# A minibinder against an Achromobacter phage tail assembly chaperone-like protein

The binder covered a surface rich in tyrosines and aliphatic side chains, formed by two helical segments, short strands and nearby loops. The target was a phage tail assembly chaperone-like domain-containing protein from Achromobacter, possibly a single domain of it. All structures and binding outcomes here were computed, and none was measured.

Target sequence: MTTYHFSPSRLAFYPDSLRGVYEASPQGWPEDAVAVTAERYEQLYSEHLQGRVFCAGSDGEPMTKEPDPPTPEQLAATERSWRGAQLDATDSLVQRHRDQVEEGVSTTLSTEQYQELQAYRQALREWPETEGFPATDLRPVAPAWLPQR

Starting binder: GEEFEEFLKKFKKMLEKFLEELAENPTLKSYSELIEAFERFIRKFLEKGGPSAAAIARFLDFYEQMVPRFLEAMRKKQ

Computed backbone of the complex, before any changes:
């Protein structure tokens, strides 16, 4: 019933039922579109749901493939993002401790816990220059008392 | 003109609610039903002499933004 076209340059499916809408639009219907049967579309989509990514064959037909492994650049970006999130998540603990010391009241963190927190944060700041970067299993390890997740 | 804009706003609200319901049990069948609902919705306006090119572009922008949201919901349901 519903059929599709696939654009190899856009790596996207366009339902034939919306063709008139696309033709009336400024973007138009894709000029490189290849017809796809409803049955083929359903097969490709089932593969996509299992984690495969769409790609184009040599004559523009839709296919799926295993996703490429992340590049070293992508792995590094992920680790920098994780690092930033860890620093952000602990900013308030540092500020709270400093405020409590300045006010002369009992601190929520012990002196030892605060020292461990600052050592962790320093390891996080240094993580991108550390030998094991960007390997996830070599990340700086948070103090056991620090809530994580 | 403005008739289509008003209708598009109401349609967007209806589709957002529909997507929320489908996201609880997303399937390829429910995705196909969404596509057919989009087609039926816009067909009525095209038959009446058509909305402006700008209105059509906004409709397609909305449709194309919703597709990856629905696909991601289906992936996460695994």
């Amino acid at each position: 019933m519903t059929t599709y076209h696939f654009s190899p340059s856009r790596l996207a499916f366009y339902p034939d039922s919306l063709r008139g809408v696309y033709e009336a639009s400024p973007q138009g219907w894709p000029e490189d579109a290849v017809a796809v049967t409803a049955e083929r579309y359903e097969q490709l989509y089932s593969e996509h749901l299992q984690g495969r990514v769409f790609c184009a064959g040599s004559d523009g037909e839709p296919m799926t493939k295993e996703p490429d492994p992340p590049t070293p650049e992508q792995l590094a970006a992920t680790e920098r993002s994780w690092r930033g999130a860890q620093l952000d998540a602990t900013d308030s603990l540092v500020q709270r401790h400093r405020d409590q010391v300045e006010e002369g009241v009992s601190t929520t963190l012990s002196t030892e816990q605060y020292q461990e927190l600052q050592a962790y944060r320093q390891a996080l700041r240094e993580w991108p220059e550390t030998e094991g970067f960007p390997a996830t299993d070599l990340r700086p390890v948070a103090p056991a008392w620090l809530p994580q997740r | 003109g403005e008739e289509f804009e008003e209708f598009l706003k109401k349609f967007k609200k209806m589709l957002e609610k529909f997507l929320e319901e489908l996201a609880e049990n997303p399937t390829l069948k429910s995705y196909s039903e969404l596509i057919e609902a989009f087609e039926r919705f816009i067909r009525k306006f095209l038959e009446k002499g058509g909305p402006s090119a700008a209105a059509i572009a906004r409709f397609l922008d909305f449709y194309e933004q919703m597709v990856p949201r629905f696909l991601e919901a289906m992936r996460k349901k695994q």

The 78-residue binder met the target through its second and third helices. Each variant was built on the incumbent, the best design so far, and compared with it. Mutations always refer to the binder.

## Around target L18 and Y22

The first variant combined E39R and L60F. E39 had rested on target S17 and L18, and L60 on target V21 and Y22. Predicted affinity fell, and the binder could not be placed reliably. Either larger side chain may have crowded the interface.

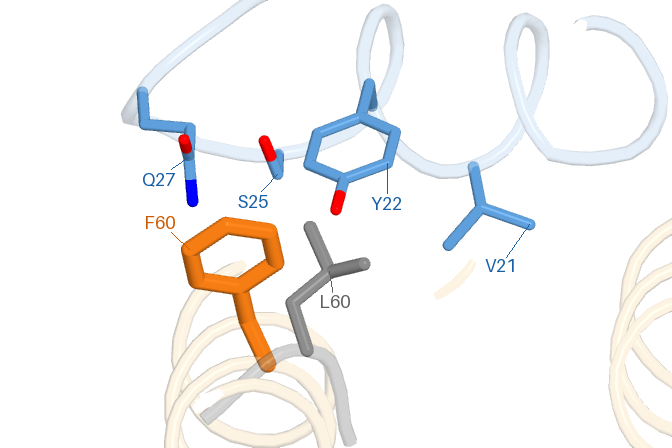
L60F overlaid on the earlier pose near target V21 and Y22, with the old side chain gray, the new one orange and target residues blue. These views use one predicted model apiece and draw its polar contacts as dashes; the description keeps to bonds found in a majority of the models.

I42L and E64M changed a residue touching target V21 and one hydrogen-bonded to target Y22. This variant lost predicted affinity and had no dependable pose. Methionine is a poor substitute for a carboxylate as a partner to a tyrosine hydroxyl, a possible cause.

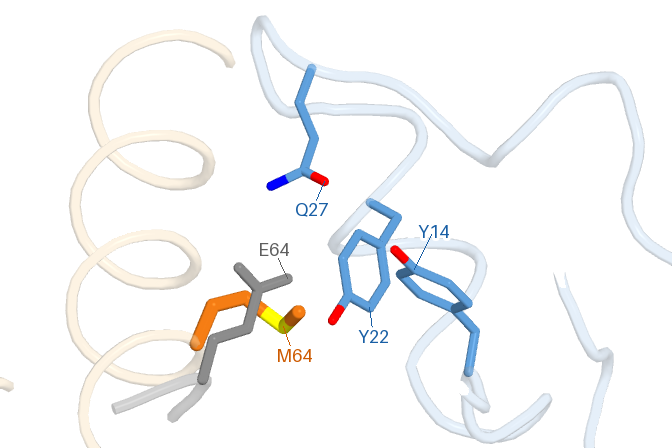
E64M overlaid on the earlier pose near target Y14, Y22 and Q27.

E64Y replaced the same partner of target Y22, while L71W replaced a leucine lying against target Y45. Modelled affinity dropped, leaving the binding mode uncertain. The added rings may have been hard to accommodate.

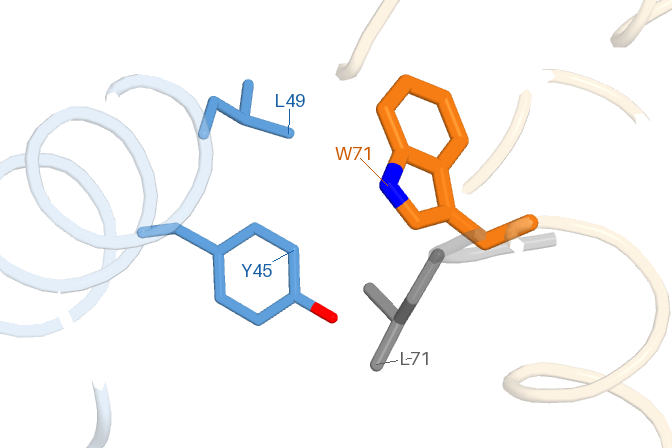
L71W overlaid on the earlier pose near target Y45 and L49.

Next, E39M and E64R exchanged the glutamates at target S17 and L18 and at target Y22. Predicted affinity declined. No trustworthy complex emerged, so the loss could not be traced to either site.

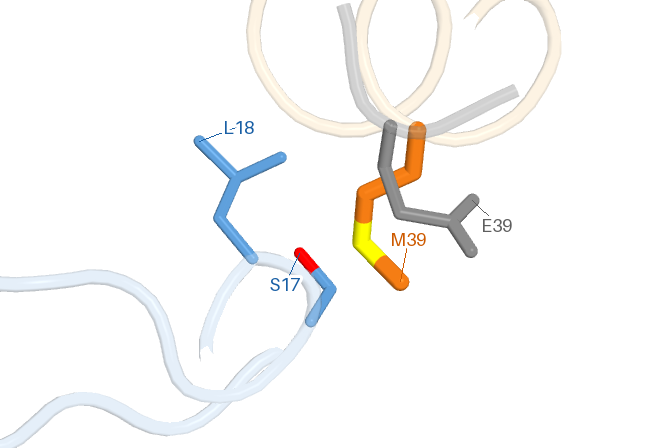
E39M overlaid on the earlier pose near target S17 and L18.

## The rims and the P15–L18 stretch

A53G altered a residue that grazed target A24 and P26, and Q78E one that lay on target L49 and hydrogen-bonded to its backbone. The pair lowered predicted affinity, with no clear docking. Glycine can loosen a helix and glutamate lacks glutamine's donor group, so either might have mattered.

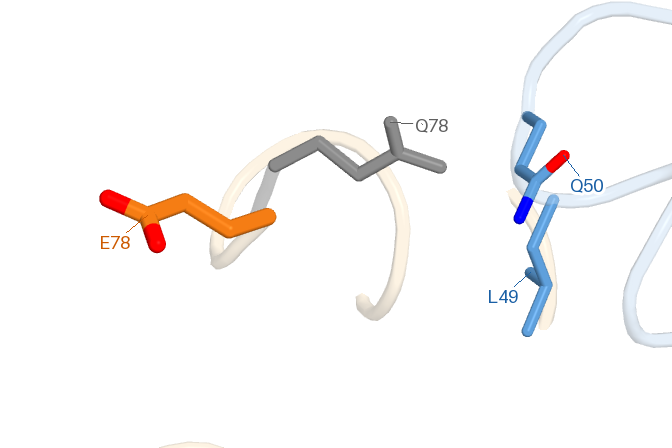
Q78E beside target L49 and Q50.

M14R, at a first-helix position without steady target contact, came with E39Q, at target S17 and L18. Predicted affinity held about level. R14 also stayed clear of the target. Q39 lay on target P15 and L18 and hydrogen-bonded to S17, while binder E36 gained a bond to the backbone of target T2. An amide of glutamate's length appeared to be tolerated, but the incumbent stayed.

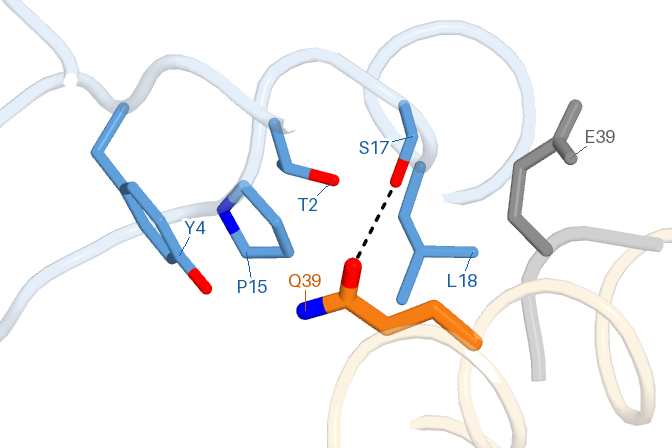
E39Q among target T2, Y4, P15, S17 and L18.

E64W removed the glutamate bonded to target Y22, and R75K an arginine that only brushed target L49. The prediction was for lower affinity, without a settled pose. Losing the glutamate's hydrogen bond was again a plausible cause.

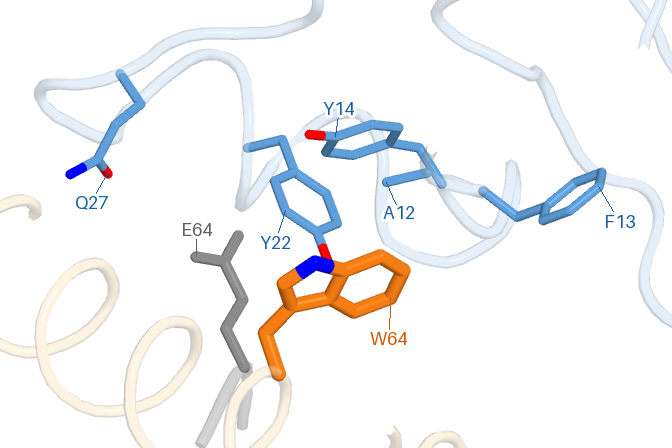
E64W near target Y14, Y22 and Q27.

Y31L and E39L put leucines in place of residues touching target Y41 and Y45, and target S17 and L18. Computed affinity went down, and placement was unreliable. The pair gave up both an aromatic face and a polar group, whose effects could not be separated.

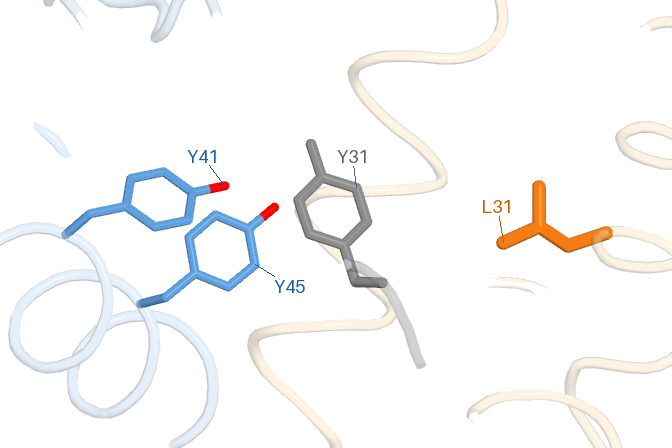
Y31L overlaid on the earlier pose near target Y41 and Y45.

## The P26 loop and the Y45 helix

A53M enlarged the alanine skirting target A24 and P26, and F59Y added a hydroxyl to a ring touching target V21. Predicted affinity fell, with no credible pose. Burying a hydroxyl against valine could have been costly, as could the extra bulk.

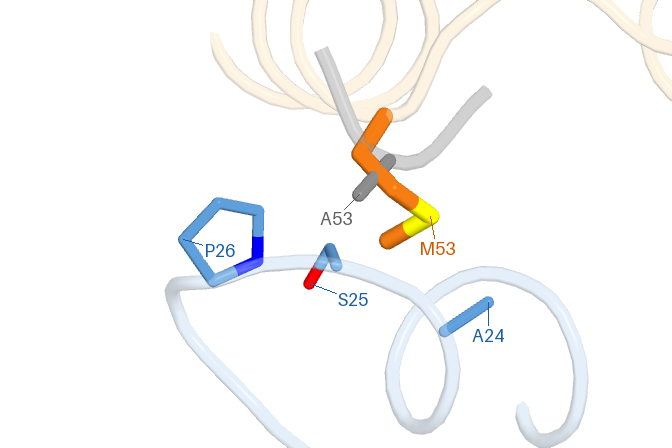
A53M beside target A24, S25 and P26.

A53F changed that alanine again, alongside E64K at target Y22. Here too the modelled affinity was lower and the arrangement unresolved. Lysine cannot accept a hydrogen bond as glutamate does, though the new ring may also have contributed.

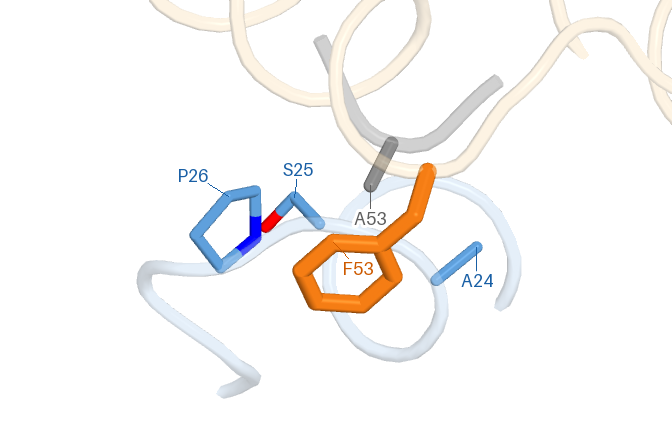
A53F overlaid on the earlier pose near target A24, S25 and P26.

E39N shortened the residue at target S17 and L18, and Y63G removed a ring lying on target P15 and L18. Expected affinity decreased, and the complex was poorly defined. Glycine probably left a gap and weakened the helix, so little could be learned about asparagine.

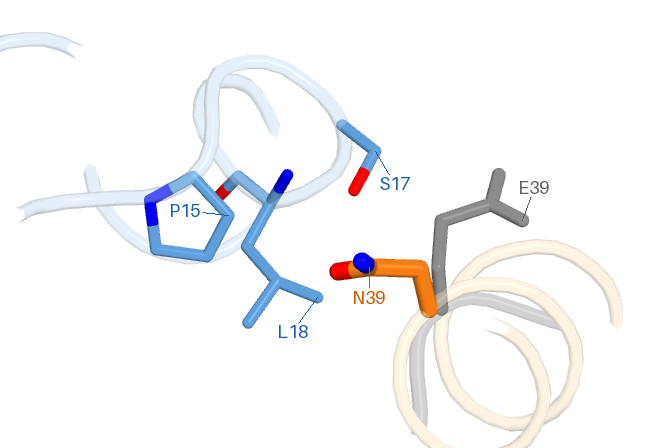
E39N overlaid on the earlier pose near target P15, S17 and L18.

S32F replaced a serine with no steady target contact, and M74I a methionine touching target Y45 and L49. Predicted affinity rose sharply, and this variant became the incumbent. F32 lay against target Y41, E42 and Y45, while I74 kept only L49. Binder L28 moved from target E42 to S46 and L49. Binder E39 gained a hydrogen bond to target T2 but stopped packing against S17, and binder I42 left target V21. The new ring plausibly covered unused aromatic surface, although neither mutation was tested alone.

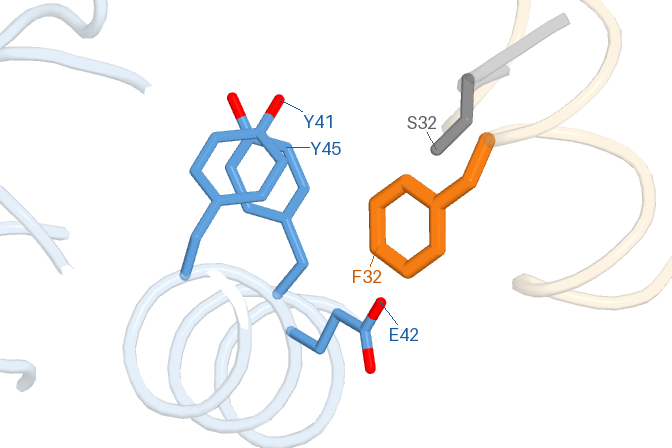
S32F beside target Y41, E42 and Y45.

A53E and I56V changed residues that now rested on target P26 and S25, respectively. Predicted affinity fell steeply. E53 still touched P26, and V56 met target V21 and S25. Binder Y63 gained target L18, but binder E39 lost a hydrogen bond to target Y4 and binder R75 came off target L49. The local contacts did not explain so large a drop.

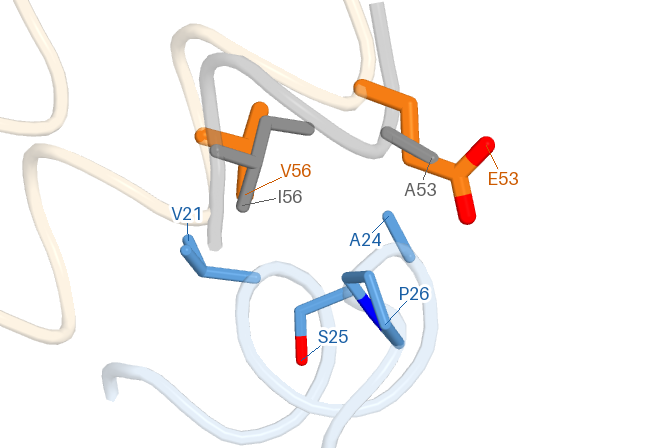
I56V and A53E near target V21, A24, S25 and P26.

A53P, at target P26, was paired with E64R, where the glutamate both touched and hydrogen-bonded to target Y22. A large fall in predicted affinity followed, and no pose was convincing. Proline may have distorted the helix, and arginine reversed the charge beside the tyrosine.

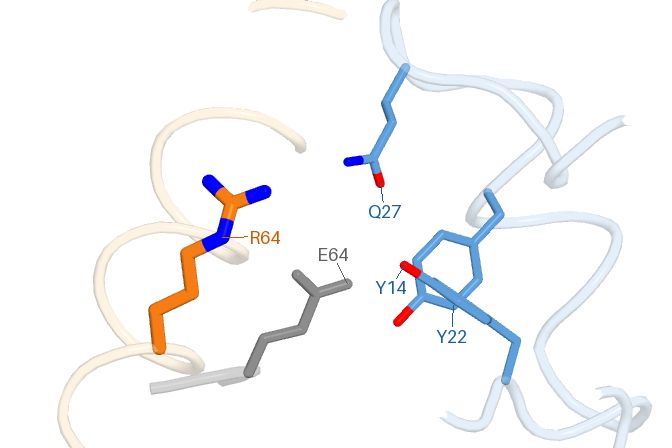
E64R overlaid on the earlier pose near target Y14, Y22 and Q27.

## The V21 patch and its neighbors

E39Q returned, this time with L46V. E39 had been hydrogen-bonded to target T2, Y4 and S17 and lay on P15 and L18, while L46 touched target V21. Predicted affinity rose, making this the incumbent. Q39 kept those contacts except the T2 bond, and V46 still met V21. Binder F32 and E36 reached target M1, E36 bonded to the T2 backbone, and binder R43 left target S17. A closer fit at the target's N-terminus may have helped, but neither mutation could be credited alone.

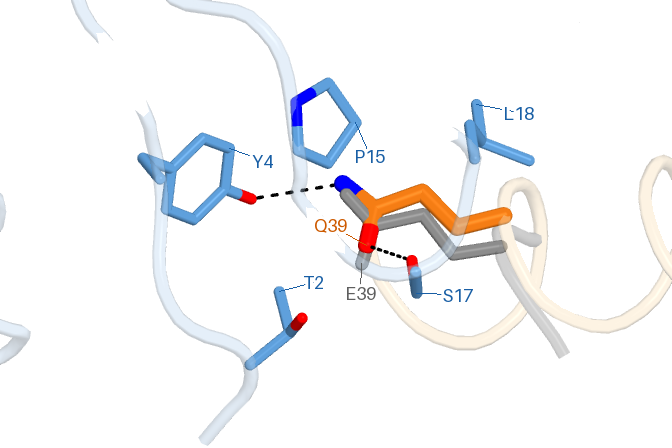
E39Q surrounded by target T2, Y4, P15, S17 and L18.

V46M and A57M lengthened residues touching target V21 and P26, respectively. The modelled affinity fell. Both methionines kept those partners, but binder I56 lost target V21, suggesting that the added bulk disturbed neighboring packing.

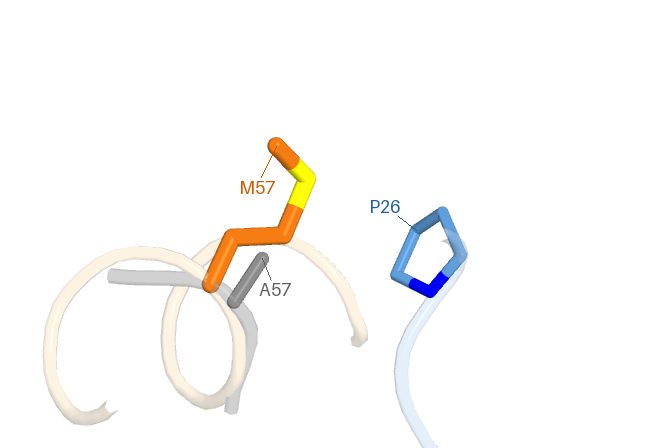
A57M beside target P26.

Y31F removed the hydroxyl from a ring on target Y45, and I56R replaced a residue spanning target V21, A24 and S25. Predicted affinity hardly moved, and the incumbent was retained. F31 stayed on Y45, whereas R56 merely grazed A24. Binder R43 regained target S17, and binder E64 settled against target Y22 and bonded to Q27, perhaps offsetting the loss.

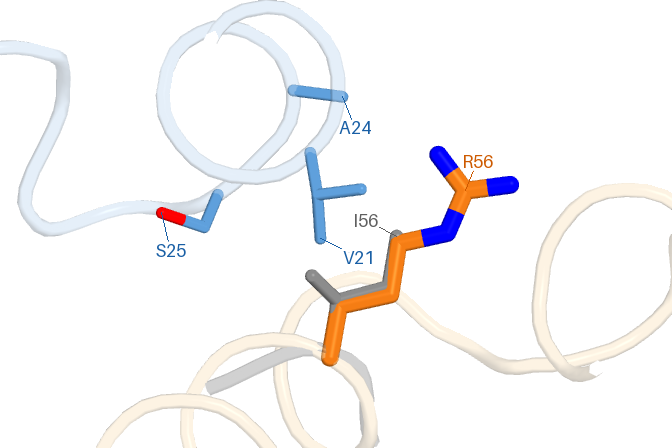
I56R near target V21, A24 and S25.

A57Q changed the alanine on target P26, and E64R the glutamate bonded to target Y22. Computed affinity dropped markedly. Q57 had no lasting contact, binder I56 lost target A24, and R64 ended up faintly touching target H48 and L49. Their distance from Y22 suggested that the binder had shifted.

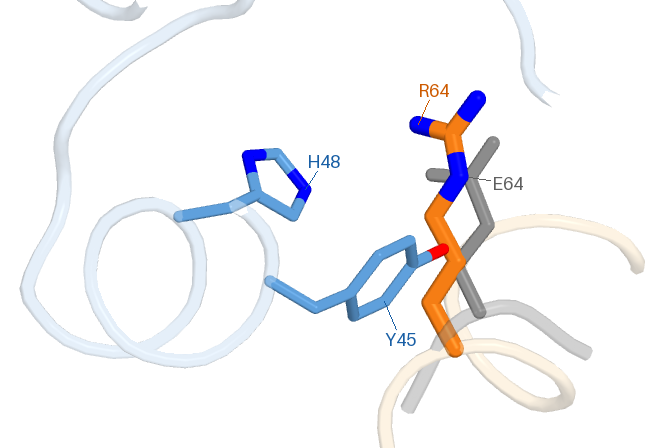
E64R near target Y45 and H48, with the old binder overlaid on the new pose.

## The interface as a whole

The best design carried S32F, E39Q, L46V and M74I. Its predicted affinity was far above that of the start, and its interface was modelled with confidence.

Final binder: GEEFEEFLKKFKKMLEKFLEELAENPTLKSYFELIEAFQRFIRKFVEKGGPSAAAIARFLDFYEQMVPRFLEAIRKKQ

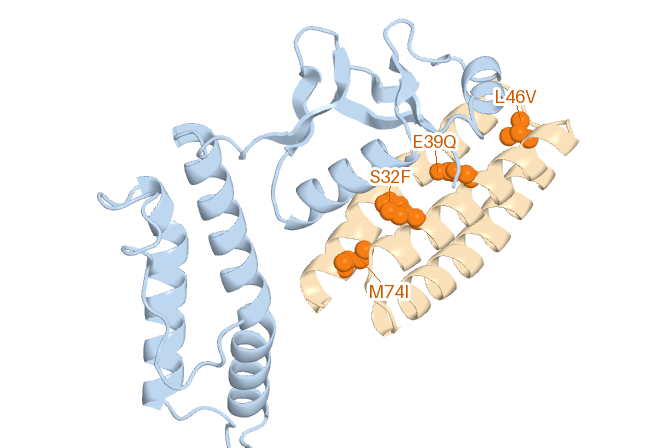
The final complex, with the target pale blue, the binder pale orange and side chains that differ from the start as orange spheres.

The predictions favored nonpolar cover for the target's Y41–L49 helix: aromatic rings at binder positions 31 and 32, supported by L28, L71 and I74. The hydroxyl at binder position 31 appeared dispensable. Target P15, L18, V21 and Y22 took a second hydrophobic group, binder I42, V46, L60 and Y63, with I56 alongside but apparently replaceable.

The favored polar partners were binder Q39 for target Y4 and S17, E36 for target T2, E64 for target Y22, and R75 for the backbone of target H48 and L49. Alanines at binder positions 53 and 57 suited target P26.

The predictions argued against replacing E64 or either alanine, putting anything but glutamate or glutamine at binder position 39, or stripping the ring from binder position 63. Every such variant lost predicted affinity, although each carried a second mutation that may have shared the blame.